Interviewer: An aspartate sits between a tyrosine and a proline in a loop of our target, a DUF2283 domain-containing protein. An antibody Fv is modelled against that loop, with each chain numbered sequentially.

The target is: MAFDAGQGHREEFGRERLQVKIYWQEIRRGQRLVMDADDHEEEIGGVRLNKGVYDAFAKTFGYDPGRAVKGIATLEQAKEFVESLRPWELFEGTQDLTVEEEVRSEPT

The starting design is: VH: EVQLVQSGAEVKKPGSSVKVSCKASGGSFDELAISWVRQAPGQGLEWMGVILHLFEITNYAQKFQGRVTITADESTSTAYMELSSLRSEDTAVYYCARTDLATGKSGFLYWGQGTLVTVSS VL: NFMLTQPHSVSESPGKTVTISCTRSSGDIGRSYVQWYQQRPGSAPTTVIYENNKRPSGVPDRFSGSIDSSSNSASLTISGLKTEDEADYYCQSYDARKKTYVFGGGTKLTVL

Folding the sequences together gives this model.
Amino acid sequence: MAFDAGQGHREEFGRERLQVKIYWQEIRRGQRLVMDADDHEEEIGGVRLNKGVYDAFAKTFGYDPGRAVKGIATLEQAKEFVESLRPWELFEGTQDLTVEEEVRSEPT
Amino acid sequence: EVQLVQSGAEVKKPGSSVKVSCKASGGSFDELAISWVRQAPGQGLEWMGVILHLFEITNYAQKFQGRVTITADESTSTAYMELSSLRSEDTAVYYCARTDLATGKSGFLYWGQGTLVTVSS
Amino acid sequence: NFMLTQPHSVSESPGKTVTISCTRSSGDIGRSYVQWYQQRPGSAPTTVIYENNKRPSGVPDRFSGSIDSSSNSASLTISGLKTEDEADYYCQSYDARKKTYVFGGGTKLTVL
């Protein structure tokens, strides 16, 4: 099996499991939702502060084109919208994963 | 209803750049993903890149990485595609096409009329 | 990127049914939506099928799309073929890993 998440391997015998992490990360104008599979990062959703409200998007089936909503009142509601679409489920082996509680700092 | 109107045909010399515009009307520009697709004479469709302006996300096909720049101006609801270091192989009709992030429907449901760019000496 | 392979041309008589195939070279065709576009000479493409098997408003129900996982392919089927259906047809899908759209090479449909 290959592989769209950095290096997918589905059988457990004789092979390492993919290490997949899902986390929010600070960015200049909001946060992005990152899926990191074996050091391959993929932005699967995000929120942006725009004129006092939050705009949100999440990738959907096949990453084409995704879903967006403008004008969400709070950051937490915007993140909740993104997570409700479960964009990580576009990849194999992700159904039991949860988003990390801690928001990671802006990349260096 | 929903329309994408592109700038007019251009004739360019090798080594120069071209910038094609695509003005969107109908619906909210912020909720659009605008792709650029070209078609050389007698050839098929070739995707070049996409912009999701609201989220400052662009993605380019590997073939055009480094030569193509896709931008947008929300105030005029216009997307732009600039292709640099033009060669004769870049002679093509250039289309913009859109998807609607608010509904999440896949596919390029609306297309511009096309802009012929001819590269010749 | 994966490739989408279509026959170069197909032909059929008015009133009959034609099927245009679109085969994905690697990875599962069912992991992304497939679209179908019609392009008449001198015109921009228009969408006849999106999301595997859905028709935009105004597209007649004689156009249908399907996915076959066993052959890793999509198909566009046009029944009750009309001369106005004579056009080039392109399939298209998305490569999530490369973040790119991929078009098939196109099929010229001739209605004899």

What kind of evidence do we have?

Designer: Every structure and binding effect here is computed, and none is measured.

Interviewer: I need a binder at least as good as the start. Does heavy-chain Gly104Met with light-chain Tyr101Arg clear that bar?

Designer: No, it is predicted to fall far short. Gly104 grazes target Pro65, Gly66 and Arg67, while Tyr101 rests against target Asp64 and hydrogen-bonds to it. The mutant has no reliable pose, so crowding by methionine and loss of the tyrosine's bond are only possible explanations.

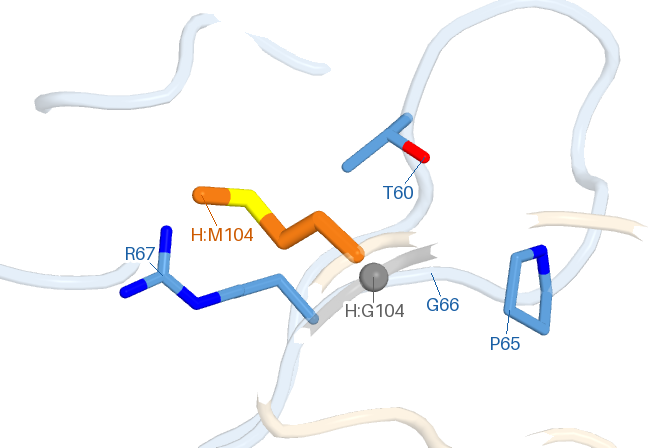
Heavy-chain Gly104Met overlaid on the earlier pose, with the old residue gray, the new orange, and target Thr60, Pro65, Gly66 and Arg67 blue. Only one of the repeated predictions is pictured each time, with dashes for its possible hydrogen bonds; the discussion ignores those that don't recur across predictions.

Interviewer: Is it correct that heavy-chain Glu31Leu outperforms the start?

Designer: It does in the prediction, becoming the best design so far. Glutamate lies against target Lys70, whereas leucine also reaches target Ala68, and heavy-chain Leu101 gains contact with target Arg67. A nonpolar side chain probably suits the alanine's methyl group and the lysine's hydrocarbon stem.

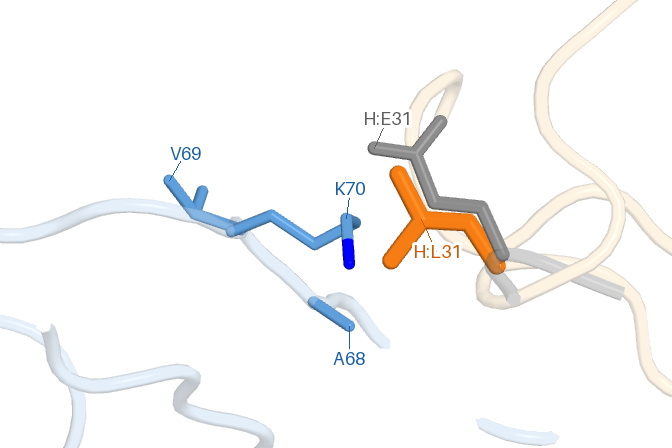
Heavy-chain Glu31Leu beside target Ala68, Val69 and Lys70.

Interviewer: What does heavy-chain Ser106Arg do to binding?

Designer: Negative, as modelled. Serine touches target Asp64. Arginine keeps that contact and adds hydrogen bonds to target Thr60 and the backbone of Phe61 and Asp64, so the contacts don't explain the loss.

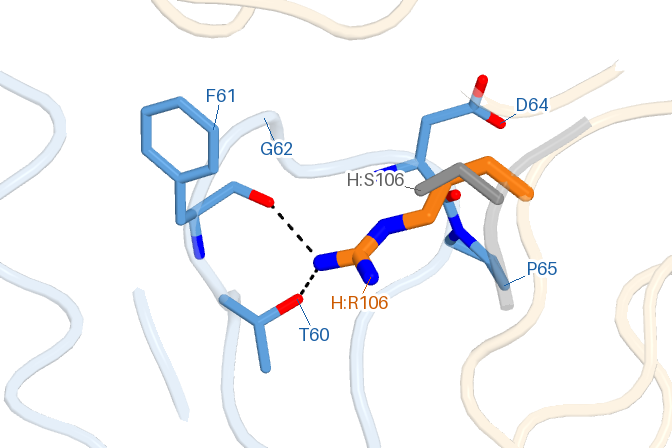
Heavy-chain Ser106Arg with target Thr60, Phe61 and Asp64.

Interviewer: Might the heavy-chain Phe108Met mutant bind more poorly?

Designer: No, similar binding is expected. Neither side chain makes lasting contact with the target, which probably explains the tolerance. Phenylalanine stays.

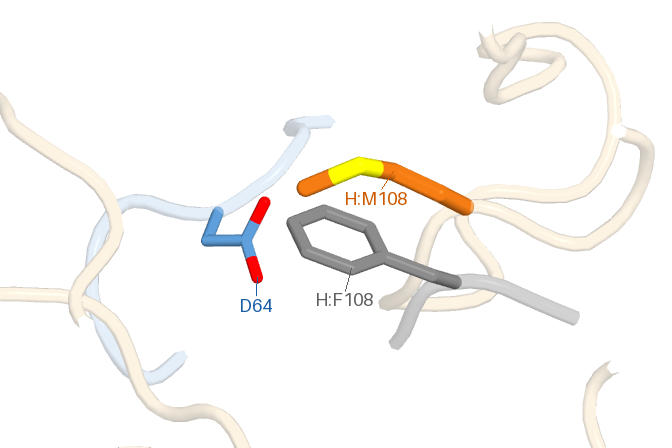
Heavy-chain Phe108Met with target Asp64.

Interviewer: Heavy-chain Lys105His with light-chain Arg97His: good idea or bad?

Designer: Neither, really. Predicted binding holds steady, and neither replacement is kept. The original residues have no consistent target partner. His105 brushes target Asp64 and His97 meets target Met1, apparently adding little.

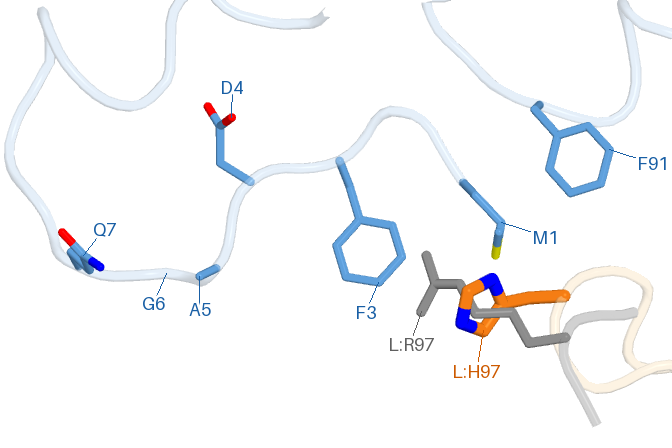
Light-chain Arg97His with target Met1, Phe3 and Phe91.

Interviewer: How does heavy-chain Glu56Val with heavy-chain Leu101Lys rank against the best design so far?

Designer: Far below it in predicted binding. Glu56 forms a salt bridge with target Arg29. Leu101 lies along target Pro65 through Ala68, bonding backbone to backbone with Ala68. Losing the bridge or putting a charge on that loop could hurt, but the mutant gives no trustworthy pose to examine.

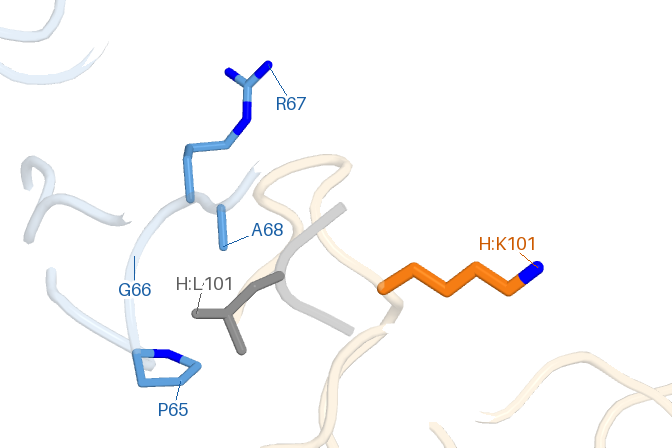
Heavy-chain Leu101Lys overlaid on the earlier pose beside target Pro65 through Ala68.

Interviewer: Does heavy-chain Leu31Trp with heavy-chain Phe55Leu at least match the best design so far?

Designer: No, the prediction puts it far behind. Tryptophan loses Leu31's hold on target Ala68 and Lys70. Phe55 spans target Arg48, Asp55, Ala56, Phe57 and Ala68, while leucine reaches only Phe57, which heavy-chain Ile57 no longer touches. Tryptophan may be too bulky, leucine too small to cover those strands, or both.

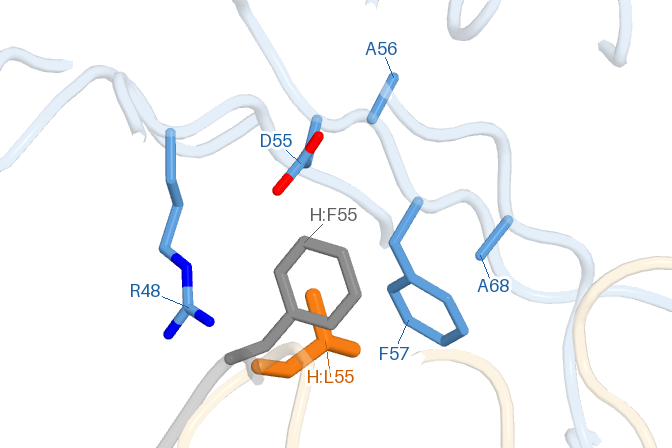
Heavy-chain Phe55Leu with target Arg48, Asp55, Ala56, Phe57 and Ala68.

Interviewer: Is it fair to say heavy-chain Leu31Glu with light-chain Arg31Lys outperforms the best design so far?

Designer: No, it is predicted to underperform. Lysine keeps arginine's salt bridge to target Glu92 but loses the packing there and the hydrogen bond to target Leu90's backbone. Glutamate gives up target Ala68, and heavy-chain Leu101 loses target Arg67. Undoing the earlier gain probably contributes, leaving lysine's share unclear.

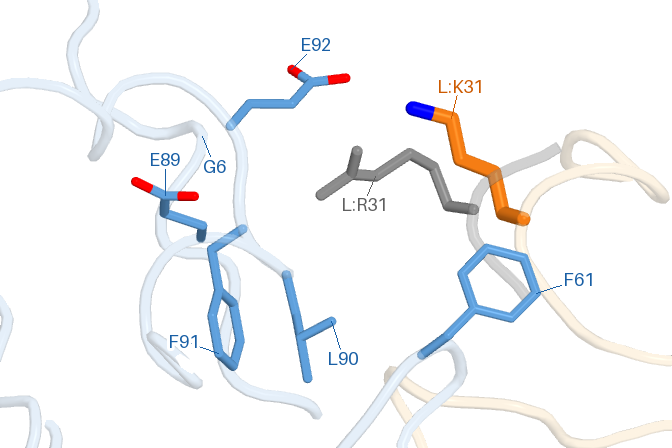
Light-chain Arg31Lys with target Leu90, Phe91 and Glu92.

Interviewer: What's the effect of light-chain Tyr94Phe with light-chain Arg97His?

Designer: Neutral, by prediction, so neither stays. Tyrosine touches target Tyr63, and phenylalanine touches both Tyr63 and Asp64, suggesting the hydroxyl is dispensable. Position 97 has no stable contact before or after.

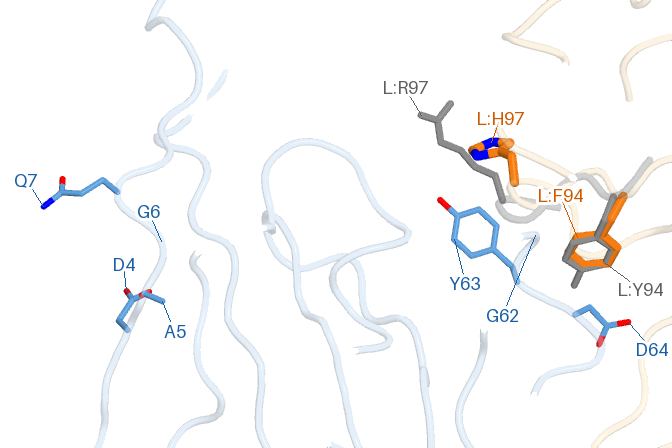
Light-chain Tyr94Phe and Arg97His with target Asp4 through Gln7 and Gly62 through Asp64.

Interviewer: Might heavy-chain Leu31Tyr with heavy-chain Leu101Asp weaken binding?

Designer: Yes, much poorer binding is expected. Together the leucines cover target Pro65 through Ala68 and Lys70, and the mutant cannot be placed with confidence. Burying aspartate's charge may be costly, or tyrosine may not fit.

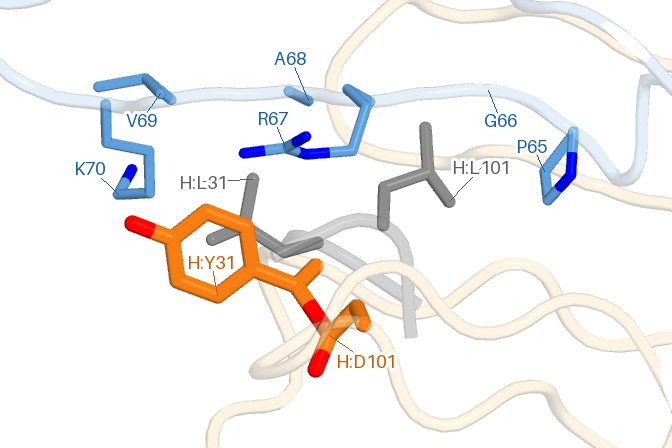
Heavy-chain Leu31Tyr and Leu101Asp overlaid on the earlier pose beside target Pro65 through Lys70.

Interviewer: Good idea or bad: heavy-chain Leu101Ile with light-chain Tyr33Gln?

Designer: Bad idea; predicted binding drops. Isoleucine retains target Pro65 and Ala68, including the backbone bond, but loses Gly66 and Arg67. Tyr33 leans on target Phe61, while glutamine only skims Gly62 and Asp64. Either the altered branching or the lost aromatic contact could be responsible.

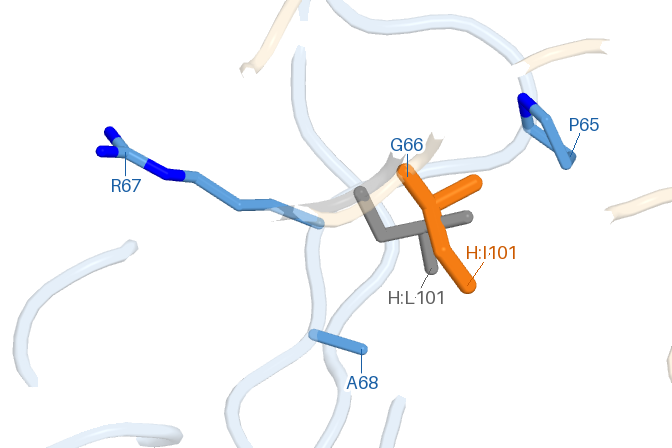
Heavy-chain Leu101Ile beside target Pro65 through Ala68.

Interviewer: Where does light-chain Tyr94Val rank?

Designer: Level with the best design so far, as computed. Valine touches target Tyr63 as tyrosine does, so a ring seems unnecessary. With nothing gained, tyrosine stays.

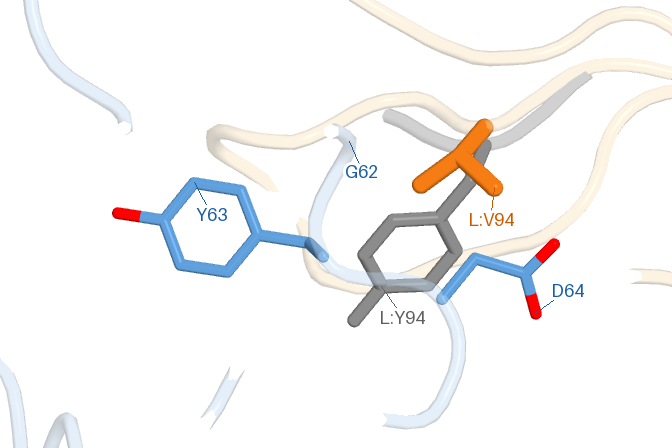
Light-chain Tyr94Val with target Gly62, Tyr63 and Asp64.

Interviewer: Does light-chain Lys99His meet the standard of the best design so far?

Designer: Yes, it matches it in predicted binding, though it isn't kept. Lysine forms a salt bridge with target Glu42 but sits near the like charge of target Lys59. Histidine hydrogen-bonds to both, so lost attraction and relieved repulsion may balance.

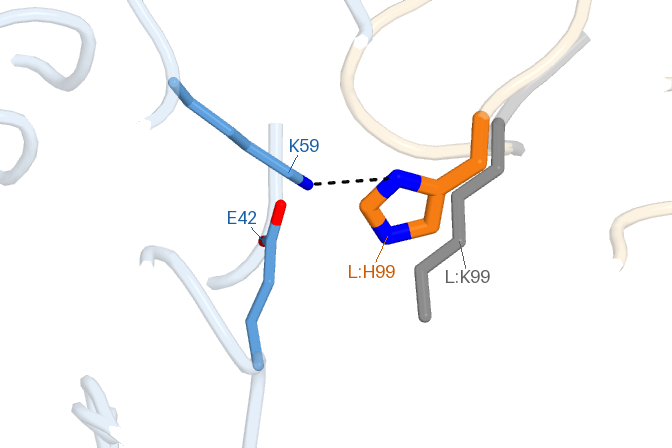
Light-chain Lys99His with target Glu42 and Lys59.

Interviewer: Is it correct that heavy-chain Lys105Ala with light-chain Ala96Tyr outperforms the best design so far?

Designer: Yes, it is predicted to, and both replacements carry forward. Position 105 has no steady contact either way. Nor does Ala96, but tyrosine nestles against target Thr60 and Leu90 and hydrogen-bonds to the backbone of Thr60, Gly62 and Tyr63.

The pose also shifts. Heavy-chain Leu52 and light-chain Tyr94 meet target Pro65 as heavy-chain Thr99 leaves it. Heavy-chain Ser106 bonds to target Gly62's backbone, and heavy-chain Leu101 loses target Gly66 and Arg67. A ring with a hydroxyl plausibly suits this mix of nonpolar surface and exposed backbone, but neither replacement is tested alone.

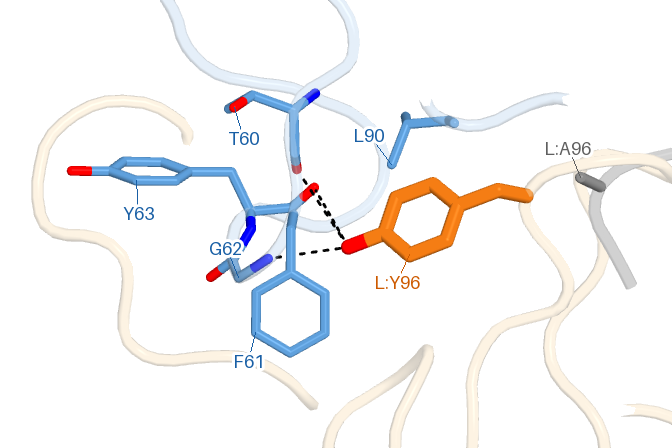
Light-chain Ala96Tyr with target Thr60 through Tyr63 and Leu90.

Interviewer: How does heavy-chain Leu52Met with light-chain Arg97Ser affect binding?

Designer: Positively, in the model, and both are kept. Methionine retains leucine's contact with target Pro65 and also reaches Phe57, perhaps through its longer, flexible side chain. Serine touches target Phe91, as arginine does in the shifted pose. Heavy-chain Ser106 gains a hydrogen bond to target Asp64, while light-chain Tyr96 loses its bond to target Tyr63. The credit belongs to the pair.

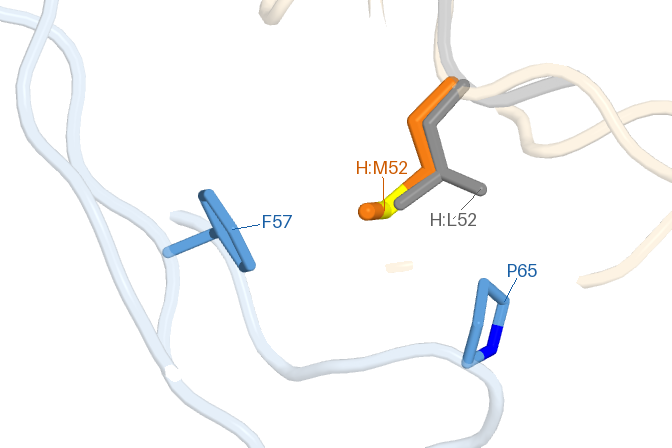
Heavy-chain Leu52Met with target Phe57 and Pro65.

Interviewer: Which design is best overall?

Designer: The one combining heavy-chain Glu31Leu, Leu52Met and Lys105Ala with light-chain Ala96Tyr and Arg97Ser. It is predicted to bind far better than the start, with a confidently modelled interface.

Its sequence is: VH: EVQLVQSGAEVKKPGSSVKVSCKASGGSFDLLAISWVRQAPGQGLEWMGVIMHLFEITNYAQKFQGRVTITADESTSTAYMELSSLRSEDTAVYYCARTDLATGASGFLYWGQGTLVTVSS VL: NFMLTQPHSVSESPGKTVTISCTRSSGDIGRSYVQWYQQRPGSAPTTVIYENNKRPSGVPDRFSGSIDSSSNSASLTISGLKTEDEADYYCQSYDYSKKTYVFGGGTKLTVL

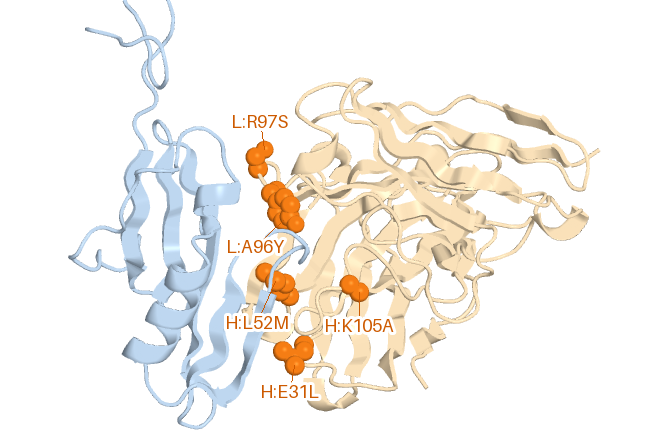
The final complex, with the target pale blue, the binder pale orange and side chains that differ from the start as orange spheres.

Interviewer: What does this target want from a binder?

Designer: The predictions favor nonpolar cover over target Phe57, Pro65, Ala68 and the stem of Lys70. In the heavy chain, that means a medium-sized leucine at 31 and, on evidence from paired replacements, methionine at 52, an aromatic ring at 55 and leucine at 101.

They also favor hydrogen bonds to the target's loop, from light-chain Tyr96 to its backbone and from light-chain Tyr101 and a small heavy-chain Ser106 to Asp64. Around these, heavy-chain Asp30 and Glu56 and light-chain Arg31 pair with the opposite charges of target Lys70, Arg29 and Glu92.

Heavy-chain 108 and light-chain 94 and 99 tolerate the replacements tried. The predictions argue against arginine at heavy-chain 106. Less certainly, since each comes with a second change, they discourage charges at position 101 of either chain, large rings at heavy-chain 31 and bulk at heavy-chain 104.